The starting design is a 76-residue helical minibinder against a bacterial BrnT family toxin.

Target sequence: MLFEWDELKNLRNVQKHGISFEDAARIFEQPALTYFDRGGPYGEDRYIAIGFVGGTLATVVFVQRGEQLTRIISARKATRQEERQYERGY

Starting binder: HLETLLRILEQQLALIREPTPQNIRIARFMLRQAEEAVREAAEQVRREPTEENVRLYEAIVEIARQIRERLEELEQ

Backbone model:
């Protein structure tokens, strides 16, 4: 699996959320709760993964570009509601 | 949309191996997604019975079967 991102967005994400997109990519190394983001921009199929990045439960928004390329859009710590989703599996 | 979901489900299924409570919950979530995708793909075939749509439908049915089988294994 290969990853890409906008480097300026990566830097902003570190400043705002303390998570680099390099680290966020590790969410795909373990099972994660992954679902379609119905609220995403028109013409773009965004997905949301809730899972662990190291010891932190995180939420990563991404777009799949072909079979092997994943574009990371944003990453942050999971909210309390997202933690409950992860624990229940829905 | 459906093609992307199929790839995501295949990737996630490859990671789900140990019978942990969390893996069981994730597998159940995946099965619900796959079953919904089967219905959506079936509707797509009914509207537009192309070879591509039929192949997509068949692939989604197969991944749903694999997820169900894995879930049964995990719950033993």

The binder's first helix lies across target strand residues T34, Y47 and F62 and reaches the loop around P31. Its second helix sets F29 among target L33, Y35, G89 and Y90, while polar side chains hydrogen-bond to the target backbone. All structures and binding effects here are computed, not measured in experiments.

Each design mutates the incumbent, the best binder so far. Mutations always refer to the binder.

Problem: What does L5F, in the first helix, do to the starting design?

Solution: It gives a far better predicted binder and becomes the incumbent. The leucine only grazes target Y47, whereas phenylalanine rests against it, probably because the broad ring reaches more of the tyrosine. Binder Q12 also settles against target A32, though binder Q33 loses its hydrogen bond to the target T34 backbone.

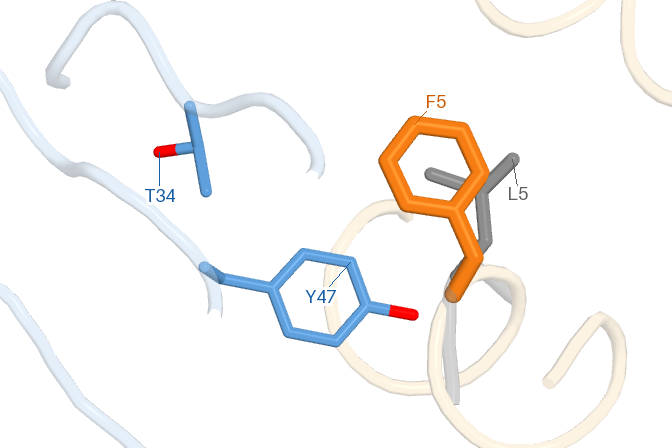
L5F beside target T34 and Y47, with the old side chain gray, the new one orange and target residues blue. The close-ups each come from a single predicted structure, whose polar contacts are dashed; the description keeps to bonds found in a majority of the models.

Problem: How does Q22M, in the second helix, fare?

Solution: It is predicted to impair binding and is dropped. Methionine leans on target Y86, which glutamine only brushes in the incumbent, but binder R25 loses its packing with target E87. The added nonpolar contact apparently does not repay the disturbance nearby.

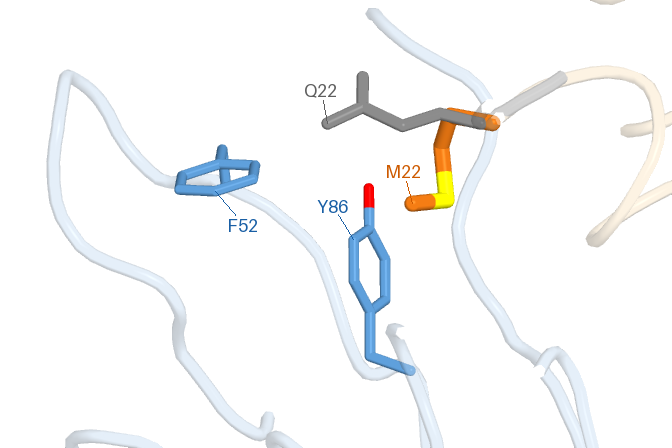
Q22M with target F52 and Y86.

Problem: What follows from R25V, one turn further along?

Solution: The design is a poorer predicted binder and is set aside. Arginine lies along target E87 and R88 and hydrogen-bonds to the E87 backbone, which valine's side chain cannot do. The binder adopts a different pose, with V25 against target Y47 and Q64, suggesting that this position helps fix its orientation.

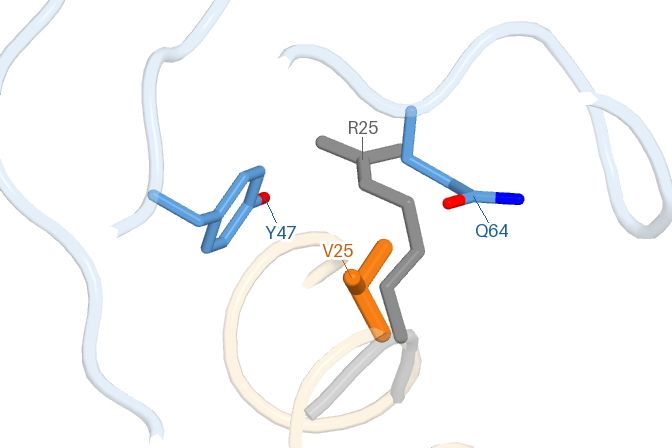
R25V with target Y47 and Q64, the old binder laid onto the new pose.

Problem: What is the effect of F29L, in the second helix?

Solution: Predicted binding is far poorer, so F29 stays. The ring fits among target L33, Y35, G89 and Y90. With leucine, the binder cannot be placed reliably, so its new contacts are unknown, but the smaller side chain may leave this site underfilled.

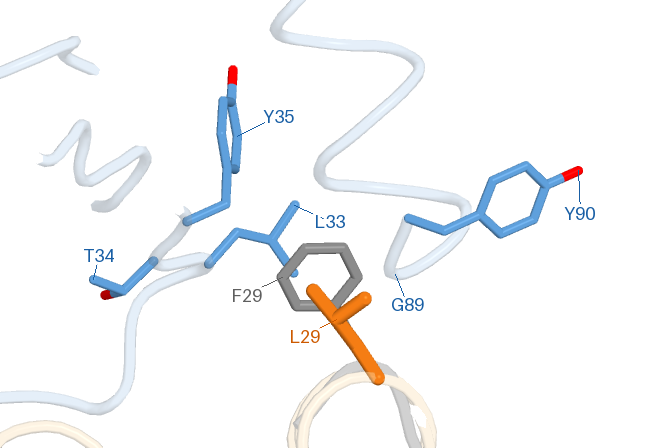
F29L with target L33, T34, Y35, G89 and Y90.

Problem: How does R7K, in the first helix, compare?

Solution: Predicted binding is essentially unchanged, and the incumbent stands. Both side chains touch target E67, and lysine forms a salt bridge that arginine lacks in the incumbent. Either positive residue seems to suit this acidic neighbor.

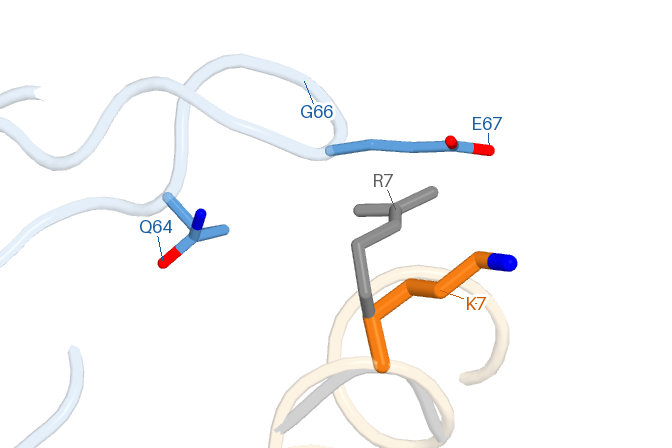
R7K with target Q64, G66 and E67.

Problem: What happens with I16V+F29Y?

Solution: This is a far poorer predicted binder, and neither mutation is kept. V16, in the loop after the first helix, still touches target P31. Y29 retains target L33 and Y90 and hydrogen-bonds to the T34 backbone, but gives up Y35 and G89. The first helix also rearranges: F5 gains target T34 and Y35, while I8 leaves T34 and Q11 leaves M1. This design cannot separate the mutations' effects.

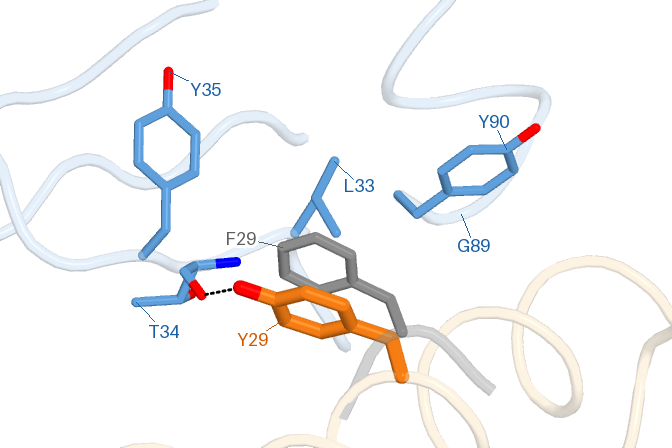
F29Y with target L33, T34, Y35, G89 and Y90.

Problem: What does T4S do near the start of the first helix?

Solution: It is predicted to improve binding and joins L5F in the incumbent. Threonine presses against target Y47 and Q64, whereas serine hydrogen-bonds to Y47. Binder I8 now reaches target Q64, and binder Q33 regains its bond to the target T34 backbone. Removing the methyl group may let the helix settle more comfortably.

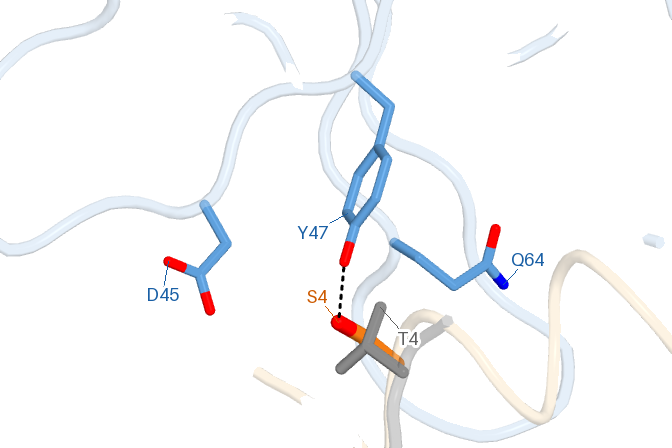
T4S with target D45, Y47 and Q64.

Problem: How does F5V+Q33K fare?

Solution: The pair is predicted to impair binding greatly and is discarded. Position 5 loses its packing with target Y47, position 33 loses its bond to the target T34 backbone, and both new side chains touch target F36 instead. Binder S4 also loses its hydrogen bond to Y47. Removing the ring is a plausible cause, given L5F, but Q33K may contribute.

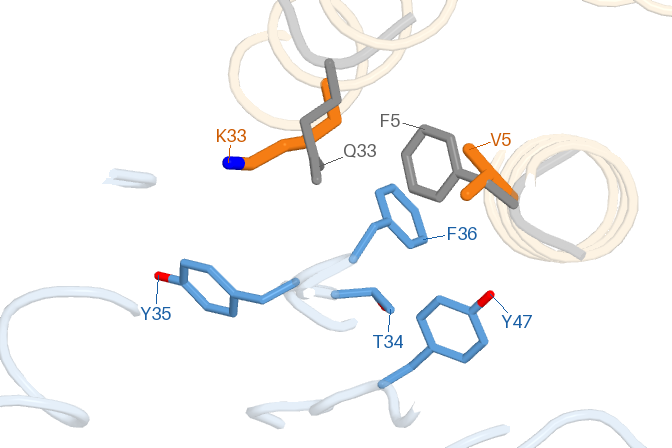
Q33K and F5V with target T34, Y35, F36 and Y47.

Problem: What comes of I60L, in the third helix?

Solution: Predicted binding stays about level, and the mutation is not adopted. Neither residue makes lasting contact with the target, so a similar hydrophobic side chain probably changes little. Binder H1 gains contact with target D45, to no evident benefit.

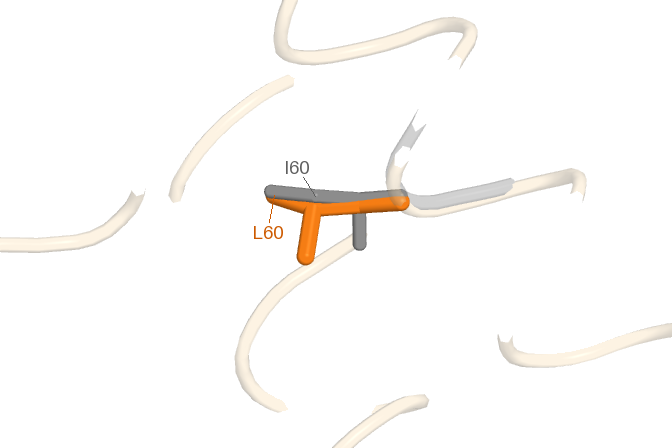
I60L, with no target residue close enough to be drawn.

Problem: What does F29L do now that the incumbent carries T4S?

Solution: Again it yields a far poorer predicted binder and is rejected. This time the contacts can be read: leucine keeps target L33 but loses Y35, G89 and Y90. Binder R32 also loses its hydrogen bond to the target G89 backbone. This supports the idea that the site needs the reach of a flat ring.

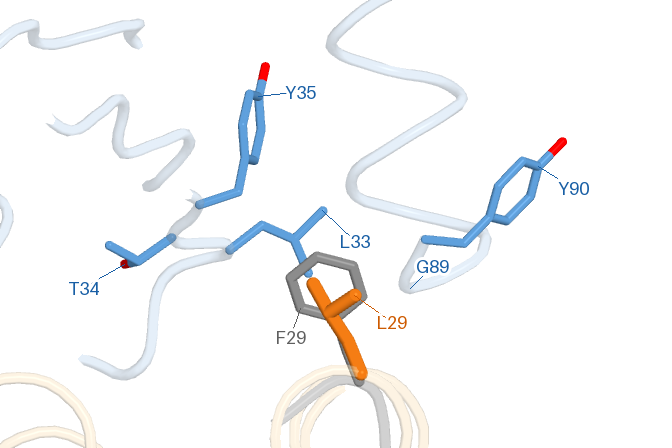
F29L with target L33, T34, Y35, G89 and Y90.

Problem: What is the result of R25E+R32K, both in the second helix?

Solution: They are predicted to impair binding, so both arginines remain. E25 touches target R88 but loses the bond to the E87 backbone, as expected of a carboxylate that cannot donate to a carbonyl. K32 gives up the bond to target G89 and makes no persistent contact. Either loss could matter.

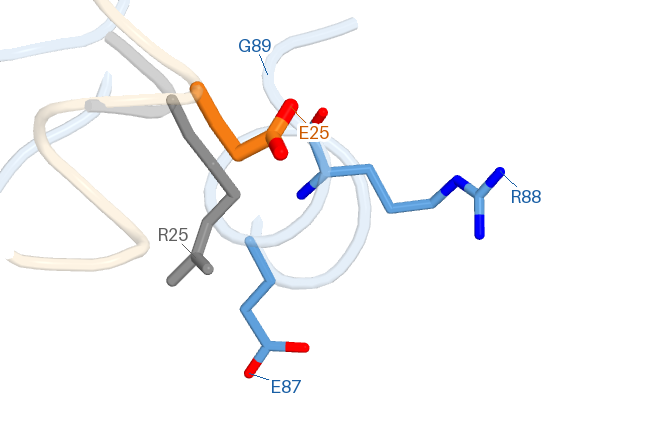
R25E with target E87, R88 and G89.

Problem: How does the loop mutation I16A compare?

Solution: It makes a far poorer predicted binder and is not kept. Alanine still touches target P31, but contacts shift along the first helix: F5 gains target T34 and Y35, I8 leaves T34, Q11 leaves M1, and S4 loses its bond to Y47. A similar shift accompanies I16V+F29Y, so isoleucine's bulk may hold this helix in place.

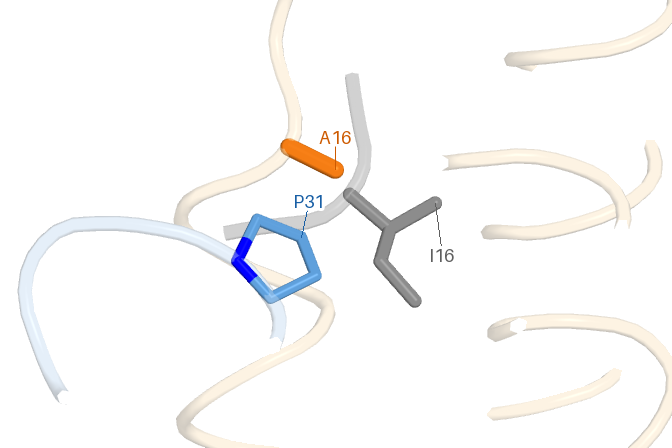
I16A with target P31.

Problem: What does R25K+V54R do?

Solution: This design is a better predicted binder and becomes the incumbent. K25 keeps the hydrogen bond to the target E87 backbone, although arginine's packing with E87 and R88 is gone. Position 54, in the third helix, has no sustained target contact before or after. The contacts do not explain the gain, and neither mutation can be credited alone.

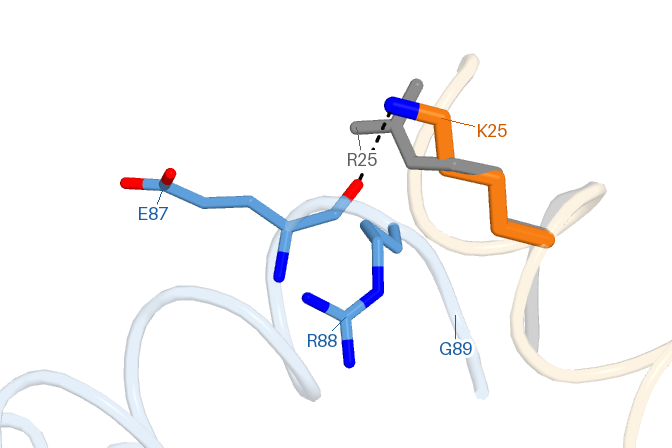
R25K with target E87, R88 and G89.

Problem: What is the effect of I8L, in the middle of the first helix?

Solution: Binding is predicted to be poorer, so I8 stays. Leucine keeps target Y47, F62 and Q64 but loses T34, and binder R7 and Q11 lose contacts with target E67. New hydrogen bonds from binder S4 and F5 evidently do not compensate. The two isomers are the same size, so isoleucine's branching near the backbone probably fits better.

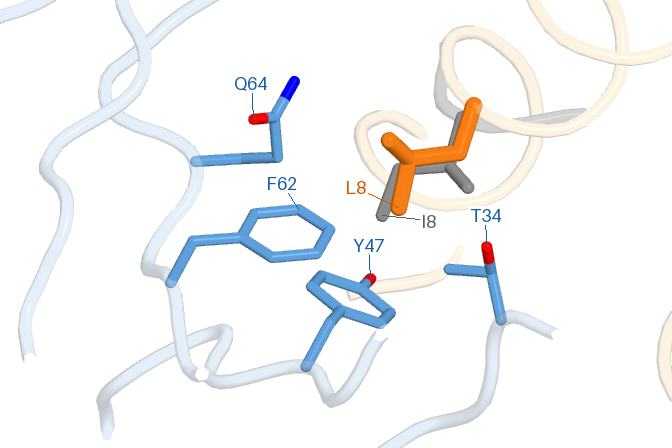
I8L with target T34, Y47, F62 and Q64.

Problem: How does S4I+I26F, spanning the first two helices, fare?

Solution: It is predicted to impair binding severely and is dropped. I4 adds target Q64 to its contact with Y47, and F26 extends beyond target P31 and A32 to L33, Y86 and G89. Yet binder H1 loses target F36 and its backbone bond to Y47, and I8 leaves T34. The extra bulk, at either position or both, may push the binder out of its seat.

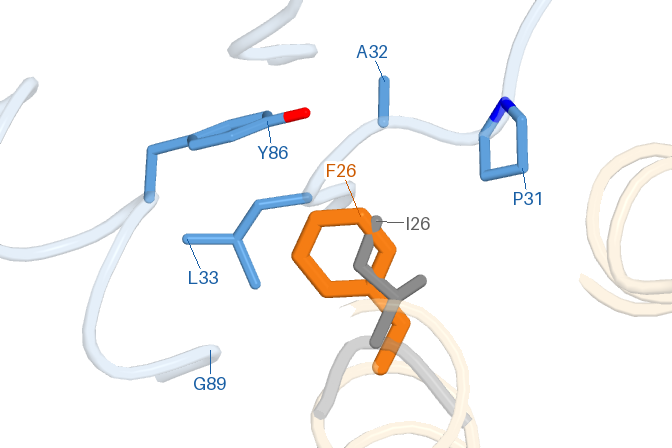
I26F with target P31, A32, L33, Y86 and G89.

Problem: What comes of Q11M, in the first helix?

Solution: It makes little difference to predicted binding, and the incumbent stays. Methionine keeps contact with target M1 and trades glutamine's bond to the E67 backbone for packing with Q64, while binder H1 leaves target F36. The gains and losses appear to balance.

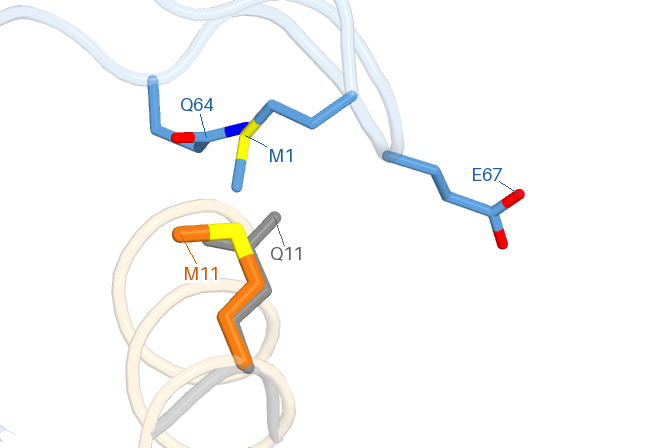
Q11M with target M1, Q64 and E67.

The best design overall carries T4S+L5F+R25K+V54R. It is a far better predicted binder than the start, with a confidently modelled interface.

Final binder: HLESFLRILEQQLALIREPTPQNIKIARFMLRQAEEAVREAAEQVRREPTEENRRLYEAIVEIARQIRERLEELEQ

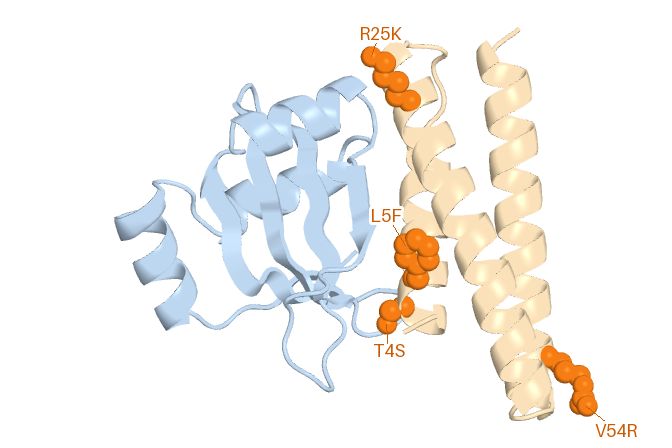
The final complex, with the target pale blue, the binder pale orange and side chains that differ from the start as orange spheres.

For this target, the predictions favor well-fitted hydrophobic side chains on both contacting helices. Binder position 5 does best with phenylalanine against target Y47, and position 29 with phenylalanine among target L33, Y35, G89 and Y90. Isoleucine is preferred at 8, over target T34, Y47, F62 and Q64, and at 16, beside target P31. Position 4 favors a small serine, which in the final model rests against Y47 without its earlier hydrogen bond.

Around these, the predictions favor a long, positive donor at binder 25 for the target E87 backbone, and glutamine over methionine at 22. Position 7 accepts arginine or lysine, and 11 accepts glutamine or methionine. They argue against shrinking 16 or 29 and, less certainly because the mutations come in pairs, against valine at 5, an acid at 25, or enlarging 4 and 26 together. An added contact is of doubtful value when it displaces those that seat the helices.